# Shaping a minibinder against bacterial GDP-mannose pyrophosphatase

Let's begin with the surface our binder covers. On the target, a bacterial GDP-mannose pyrophosphatase, it is a largely nonpolar patch formed by helices near the end of the chain, with a loop rich in glycine and proline alongside.

The target sequence is: MKSDAFGVRASRSVYRGRILDVHEDTVRLPNGSEDVLEIVRHRGAAAVLPLYGPEDCQAGTGPDVVLLRQYRYAAGGTLWEAPAGKLDEGEAPESCAARELEEEAGIKASRLIPVTTLLTTPGFSDERVHLFLATGLQEGRQALEEHEVIECHRMPLAKAVALVLSGDIVDGKTVSLVLMAAIAPAVWGG

Our 63-residue minibinder starts as: SKERRKRMIKYWFGFLKELGEELKEMLGFETEKITKDETEESATLILHAETKEGKKLEFPVFL

A model of the two together, with the target as the first chain:
Amino acid sequence: MKSDAFGVRASRSVYRGRILDVHEDTVRLPNGSEDVLEIVRHRGAAAVLPLYGPEDCQAGTGPDVVLLRQYRYAAGGTLWEAPAGKLDEGEAPESCAARELEEEAGIKASRLIPVTTLLTTPGFSDERVHLFLATGLQEGRQALEEHEVIECHRMPLAKAVALVLSGDIVDGKTVSLVLMAAIAPAVWGG
Amino acid sequence: SKERRKRMIKYWFGFLKELGEELKEMLGFETEKITKDETEESATLILHAETKEGKKLEFPVFL
Repeated sequence: MKSDAFGVRASRSVYRGRILDVHEDTVRLPNGSEDVLEIVRHRGAAAVLPLYGPEDCQAGTGPDVVLLRQYRYAAGGTLWEAPAGKLDEGEAPESCAARELEEEAGIKASRLIPVTTLLTTPGFSDERVHLFLATGLQEGRQALEEHEVIECHRMPLAKAVALVLSGDIVDGKTVSLVLMAAIAPAVWGG
Repeated sequence: SKERRKRMIKYWFGFLKELGEELKEMLGFETEKITKDETEESATLILHAETKEGKKLEFPVFL
């Protein structure tokens, strides 16, 4: 942190719960003013979209993906989501993606392809979600936590794209992964 | 290889065909055609569609 330029001048912990870590940061902004900003600190996460290639799909059809139906109290119901979870201490994002894919969907992948790092809510959180596509899929072992309410669904990528366009998929990391897989397959398939 | 490229084109043509069907079923879009613009090094497939309101949309796949 620069001592007398832009950045944090002071930080005060306001609330630390099981999930949230909320601070008030006194910040010198690029225009020279100071402000107190409410910031939710987050250790980061990875998300991964599993893709079935031509060898795993019927002739004349396109790719399939696996998405979860996951209950989210804050969203008011069940959402379509790519497998995802928080980084463990010291865990590389690729390792997290592989672990969460197996735990939540029961899938192992021989390839994980990094896409980008998504800033989910930069207006008040430093959360970063590392996005991956996964190929070379094999059966693994699902291991859901007690509070997780998750169903796994294999569907055509085309259906997932349509669900984005209809507003049935609204989760940001999932929208991002589905659309990236569909528009630039050379990134992951070629 | 030419064989892999032909297979990938057919596969992604299948994707766009499926997309057109889903868009019609879920959103009432009409699909007009799928076009291909192929070079020695790449291919672009485009699904051409129209919303219920008559707005033209294109859904590209870059290979």

The binder lays its first helix across that loop and the target helix running from Leu157 to Ser166, while its third strand meets target Leu165, Ile183 and Pro185. Every structure and outcome here comes from computation, and none from experiment. Each trial makes one or more substitutions in the best design so far, which I'll call the template.

## Trial 1: E41D

We begin with E41D, and the predicted effect is neutral. This position lies in a binder loop, where neither glutamate nor the shorter aspartate keeps hold of the target. The charge is also preserved, so little change is unsurprising. The template stays as it is.

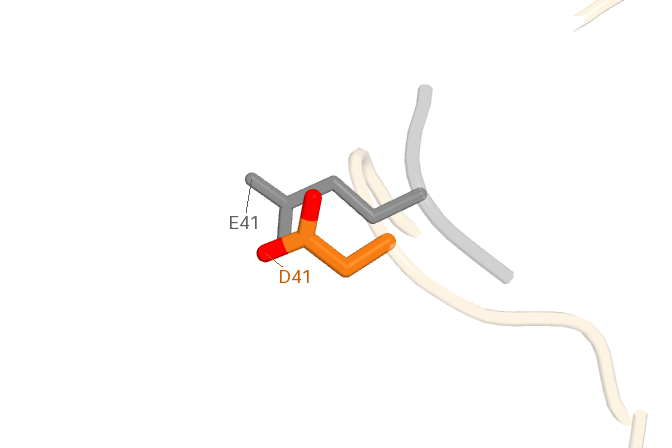
The binder's E41D, with no target residue near enough to draw; close-ups show old side chains in gray, new ones in orange and target residues in blue. These views use one predicted model apiece and draw its polar contacts as dashes; the text goes by what most predictions agree on, which may be fewer bonds.

## Trial 2: M26I

For M26I, in the first helix, the predicted effect is positive. Methionine rests against target Ala162 and Leu163. Isoleucine keeps only Leu163, while binder Glu22 picks up target Ala158. Perhaps a compact, less flexible hydrophobic group lets this end of the helix settle better. Ile26 joins the template.

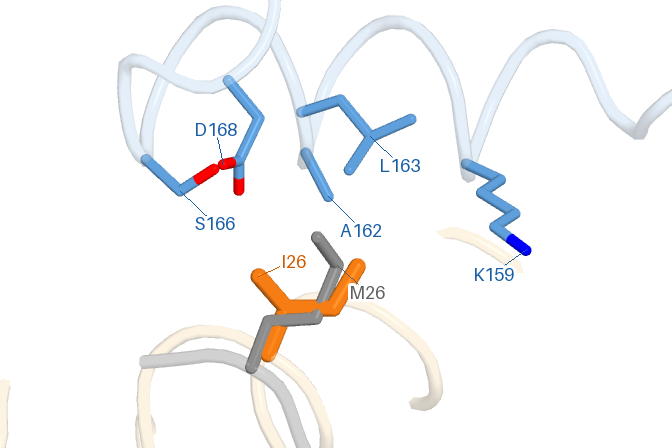
M26I beside target Lys159, Ala162, Leu163, Ser166 and Asp168.

## Trial 3: F59Y

F59Y has a strongly negative predicted effect. The ring, on the third strand, still meets target Leu165. However, binder Phe15 loses target Val161 and Ala182, and binder Phe62 loses a backbone hydrogen bond to target Ala186. The added hydroxyl probably fits poorly in these nonpolar surroundings and disturbs its neighbours. We keep phenylalanine.

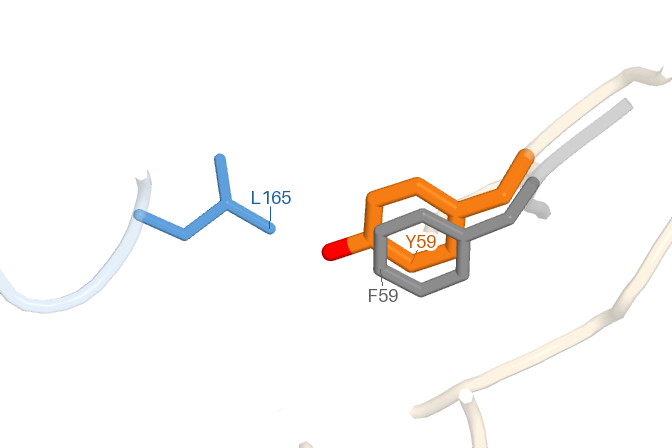
F59Y with target Leu165.

## Trial 4: K36V

Next comes K36V, whose predicted effect is negative. Neither side chain, on the first strand, engages the target. Elsewhere, binder Arg4 gains a hydrogen bond to the backbone of target Gly189, while the Glu22 contact with target Ala158 and the Phe62 bond to target Ala186 disappear. Any influence is presumably indirect, and Lys36 stays.

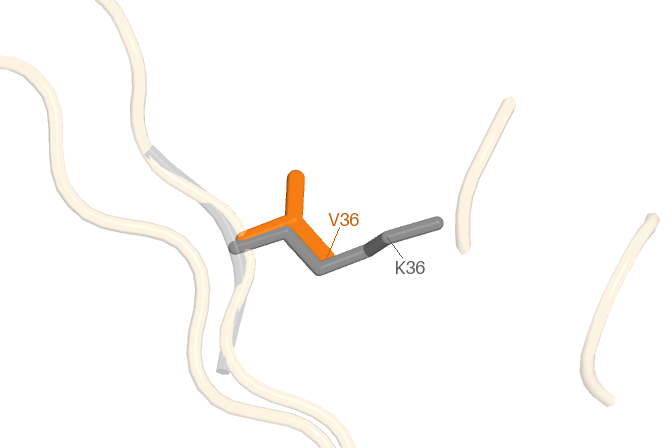
K36V, with no target residue close enough to show.

## Trial 5: M8Q, E22F, K33S

Taken together, M8Q, E22F and K33S have a negative predicted effect. In the first helix, Gln8 trades methionine's contact with target Pro54 for a hydrogen bond to the Gly190 backbone, and Phe22 adds target Pro156 to Ala158 and Lys159. Position 33 remains off the interface. Meanwhile, binder Phe15 loses target Val161, and the bond to target Ala186 breaks. We cannot single out a cause, and the template is unchanged.

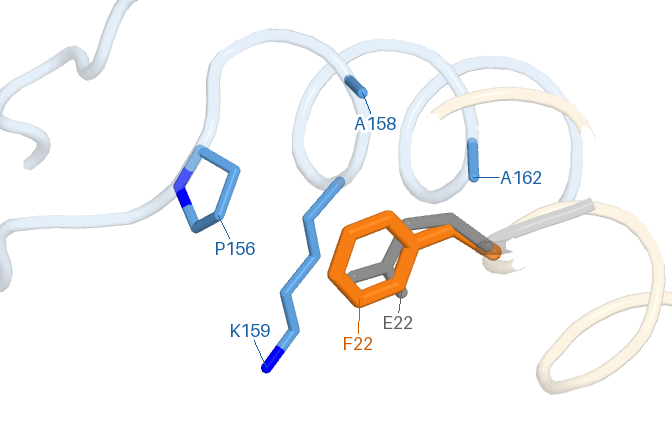
E22F among target Pro156, Ala158, Lys159 and Ala162.

## Trial 6: E18H

With E18H, the predicted effect is strongly negative. Glutamate, in the first helix, touches target Thr61 and hydrogen-bonds to the Gly62 backbone. Histidine keeps Thr61 and reaches Pro156 and Ala158, but gives up that bond. Binder Tyr11 also loses target Tyr52 and Gly53, and Phe15 loses target Pro63. The ring may loosen the helix from the target's loop, so Glu18 remains.

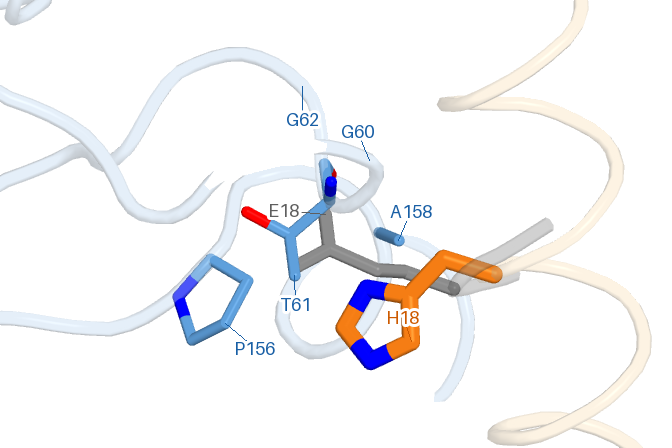
E18H near target Gly60, Thr61, Gly62, Pro156 and Ala158.

## Trial 7: F15L, E22D, F62D

The combination of F15L, E22D and F62D gives a strongly negative predicted effect. The binder can no longer be placed reliably, so we have only the old contacts to read. Phe15 spans target Pro63, Leu157, Ala158, Val161 and Ala182; Glu22 meets Ala158 and Lys159; Phe62 lies against Ile183 and Ala184. Removing aromatic rings from both helix and strand plausibly costs too much nonpolar contact. All three are discarded.

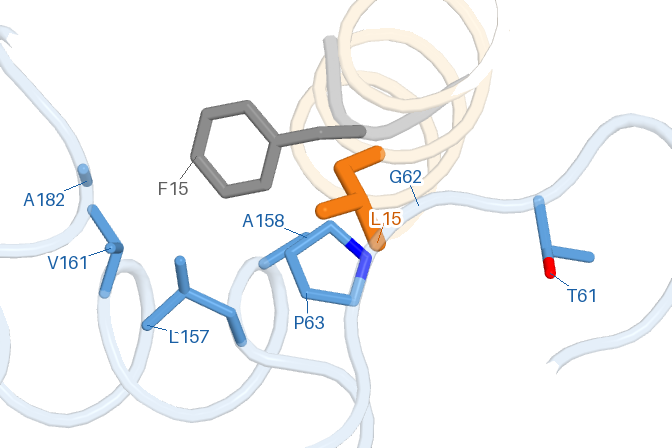
F15L, laid onto the template's pose, with target Thr61, Gly62, Pro63, Leu157, Ala158, Val161 and Ala182.

## Trial 8: E22F, L27H, T51N

The combination of E22F, L27H and T51N gives a strongly positive predicted effect. Phe22 again covers target Pro156, Ala158 and Lys159. His27 preserves leucine's contacts with target Leu165 and Ser166 and adds a hydrogen bond to the Leu165 backbone. Position 51, on the second strand, stays clear of the target.

Binder Leu19 gains target Ala162, although Tyr11 lets go of target Tyr52 and Gly53. Broader coverage of the target helix and a new polar anchor could explain the gain, but the credit is shared. All three enter the template.

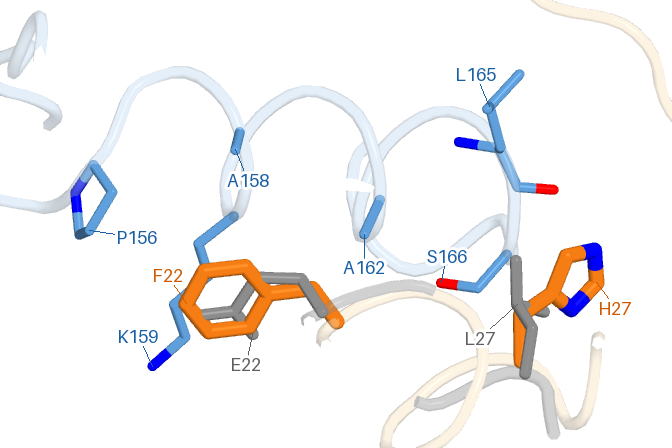
E22F and L27H along target Pro156, Ala158, Lys159, Ala162, Leu165 and Ser166.

## Trial 9: F59D

What about F59D? Its predicted effect is strongly negative. In the current template, Phe59 nestles among target Val161, Leu165, Leu179, Ala182 and Ile183. With aspartate, no dependable pose emerges. Burying a charge here would be costly, and together with the tyrosine result, this suggests a pocket unfriendly to polar groups. Phe59 stays.

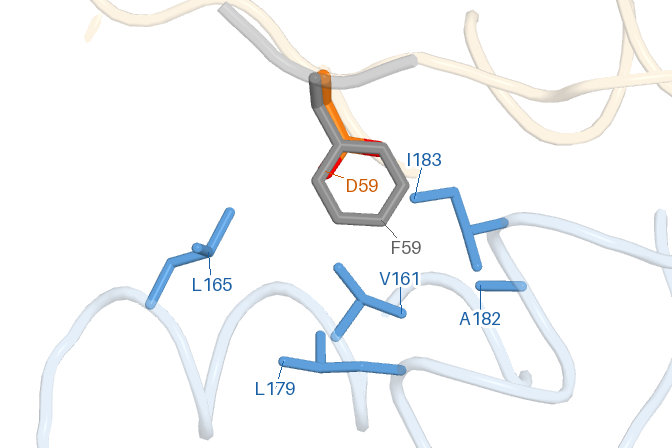
F59D amid target Val161, Leu165, Leu179, Ala182 and Ile183.

## Trial 10: Y11M, F15L

Pairing Y11M with F15L yields a strongly negative predicted effect. Tyr11 lies against target Pro54 and Pro63 and hydrogen-bonds to the Gly62 backbone, while Phe15 covers Leu157, Ala158 and Ala182. The variant's position on the target is too uncertain to read. Both rings and the tyrosine hydroxyl are gone, and any of these losses could matter. We keep both aromatics.

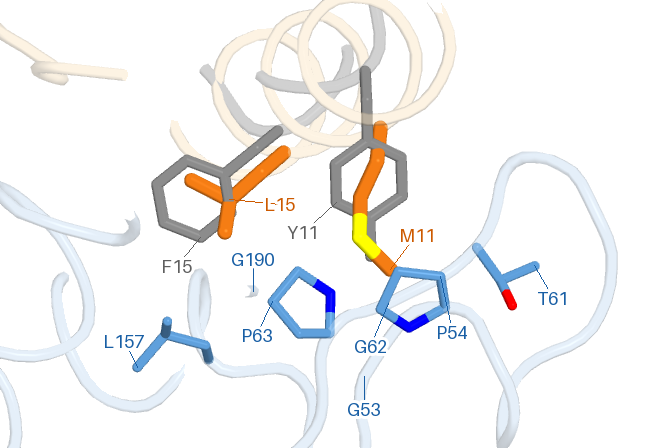
Y11M and F15L with target Gly53, Pro54, Thr61, Gly62, Pro63, Leu157 and Gly190.

## Trial 11: M8Q, E53K

Pairing M8Q with E53K yields a positive predicted effect. Glutamine, like methionine, only grazes target Gly190, and position 53, in a binder loop, has no lasting contact either way. The surface becomes more polar at one site and reverses charge at the other, but the contacts do not explain the gain. Both substitutions go forward.

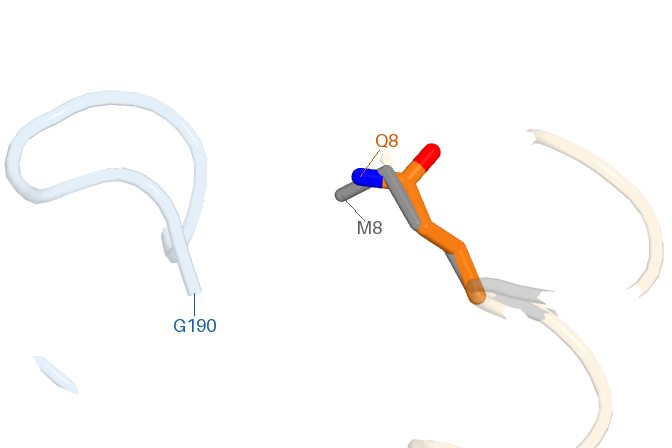
M8Q next to target Gly190.

## Trial 12: L19I

The predicted effect of L19I is negative. Leucine, in the first helix, touches target Ala158, Val161 and Ala162; isoleucine misses Ala162. Further along, binder His27 loses both its contact and its hydrogen bond with target Leu165. Branching closer to the backbone may change how the two helices meet. Leu19 is retained.

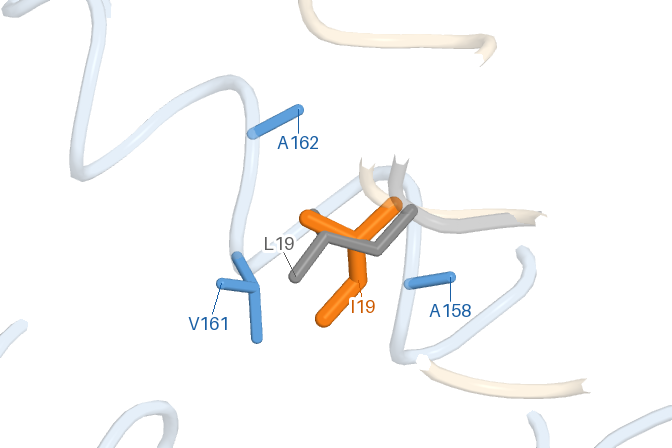
L19I facing target Ala158, Val161 and Ala162.

## Trial 13: L57T

When we make L57T, the predicted effect is strongly negative. Leu57, on the third strand, reaches target Leu165, whereas the shorter, more polar threonine does not. Binder His27 and Phe59 lose their packing with Leu165 too, which suggests that Leu57 supports a whole cluster around that residue. The template keeps leucine.

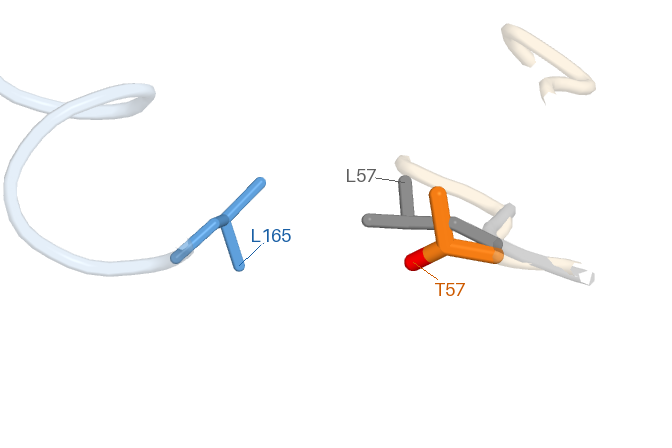
L57T with target Leu165.

## Trial 14: R5M, F22E, E58D

R5M, F22E and E58D arrive together, with a strongly negative predicted effect. Positions 5 and 58 do not engage the target before or after. Glu22 keeps target Lys159 and gains Ala162, but surrenders Pro156 and Ala158. Binder Tyr11 also switches its hydrogen bonding from target Thr61 and Gly62 to Tyr52. Losing the ring is a plausible cause, though it is not isolated. None is adopted.

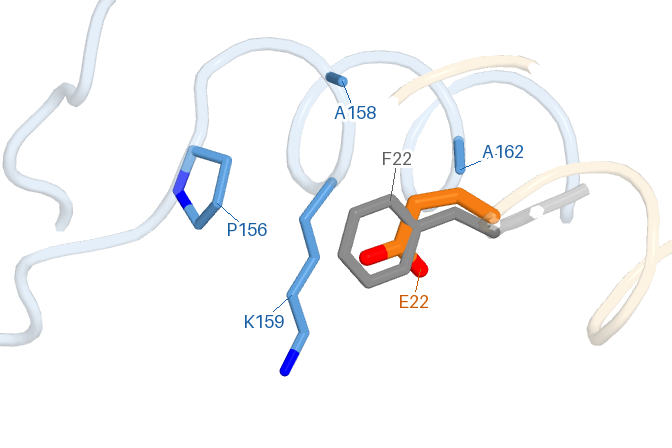
F22E beside target Pro156, Ala158, Lys159 and Ala162.

## Trial 15: E18Y, L23I

For E18Y with L23I, both in the first helix, the predicted effect is negative. Tyr18 extends from target Ala158 to Thr61 and Pro156, while Ile23 keeps Ala162 but loses Leu165. Binder Tyr11 forfeits its hydrogen bonds to target Thr61 and Gly62. As with histidine, a ring at 18 accompanies a poorer hold on the loop, although Ile23 may contribute. The template stands.

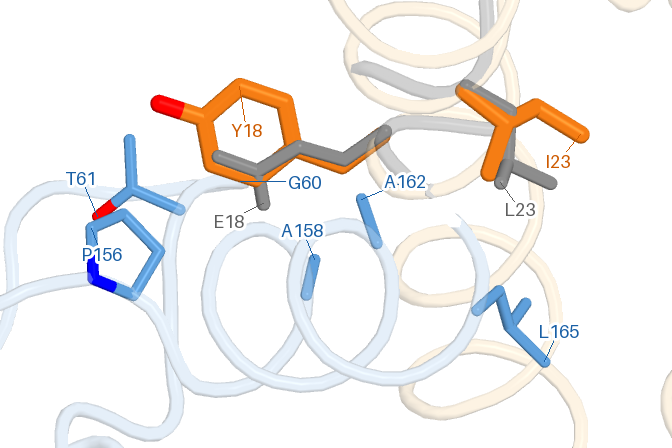
E18Y and L23I with target Gly60, Thr61, Pro156, Ala158, Ala162 and Leu165.

## Trial 16: L57I, P60D

On the third strand, L57I and P60D produce a strongly negative predicted effect. Isoleucine falls short of target Leu165, and binder Phe59 loses it as well, though His27 gains a hydrogen bond to the target Ser166 backbone. Position 60 only skims the target, as proline or aspartate. The echo of threonine suggests that leucine's shape matters at 57, but replacing proline could also alter the strand. We keep neither.

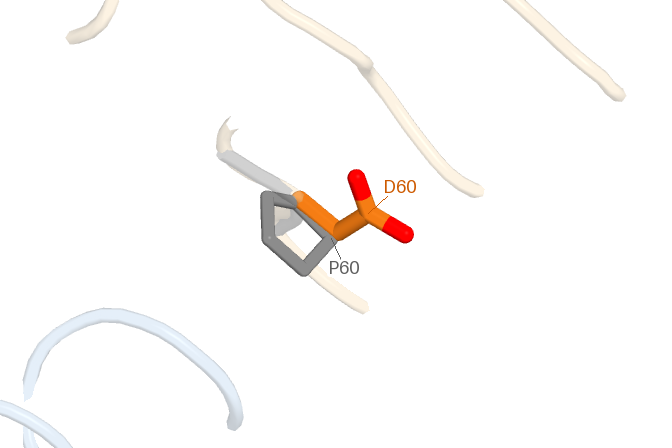
P60D, with no target residue within drawing range.

## Trial 17: F59L, F62P, L63I

From F59L, F62P and L63I we get a strongly negative predicted effect. In the template, Phe59 fills its pocket, Phe62 pairs backbone to backbone with target Ile183, and Leu63 touches target Pro185. The variant has no trustworthy placement. Leucine may underfill the pocket, and proline lacks the amide hydrogen used in strand pairing, but we cannot separate these effects. The template is unchanged.

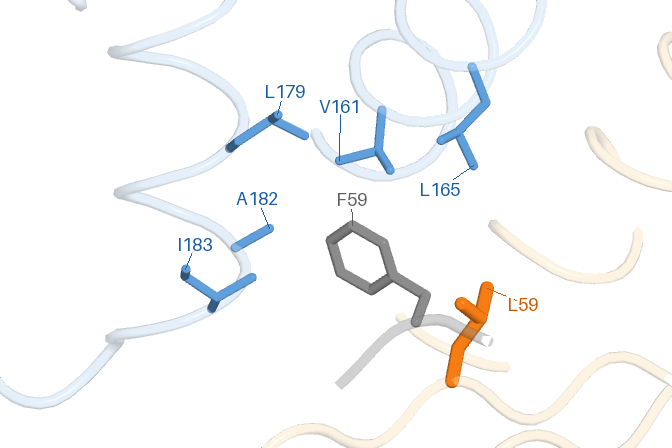
F59L among target Val161, Leu165, Leu179, Ala182 and Ile183.

## What this target wants from a binder

The best design is the template from trial 11, carrying M8Q, E22F, M26I, L27H, T51N and E53K. It is predicted to be far better than the start, with a confidently modelled interface.

Its sequence is: SKERRKRQIKYWFGFLKELGEFLKEIHGFETEKITKDETEESATLILHAENKKGKKLEFPVFL

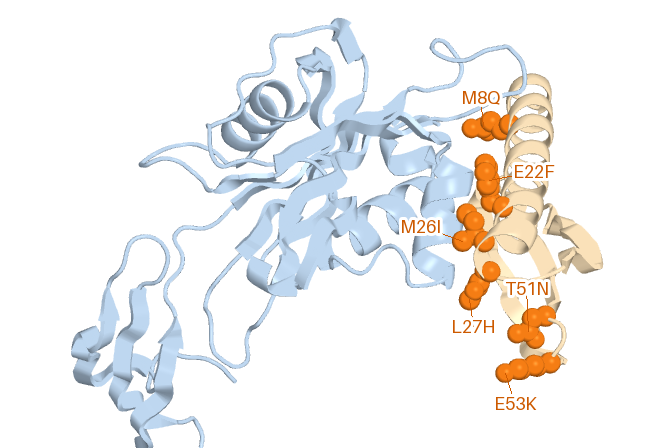
The final complex, with the target in pale blue, the binder in pale orange and side chains that differ from the start as orange spheres.

So what do the predictions favor? Along the binder's helix, they favor aromatic Tyr11 against the target's loop, with Phe15 and Phe22 over the start of the target helix, although these were only tested in combinations. Leu19, Leu23 and Ile26 continue the nonpolar stripe, and His27 offers a hydrogen bond at its end. Trp12, never varied, covers target Pro63, Pro185 and Trp188.

On the binder's strand, they favor leucine at 57 to reach target Leu165, phenylalanine at 59 to fill the nonpolar pocket, and a residue at 62 that can pair with the backbone of target Ile183. Val61 and Leu63 complete the contact at target Pro185.

They argue against polar groups at 59, rings at 18, side chains that branch next to the backbone at 19 and 57, and stripping aromatics from the interface. Above all, the favored design keeps its cluster around target Leu165 intact.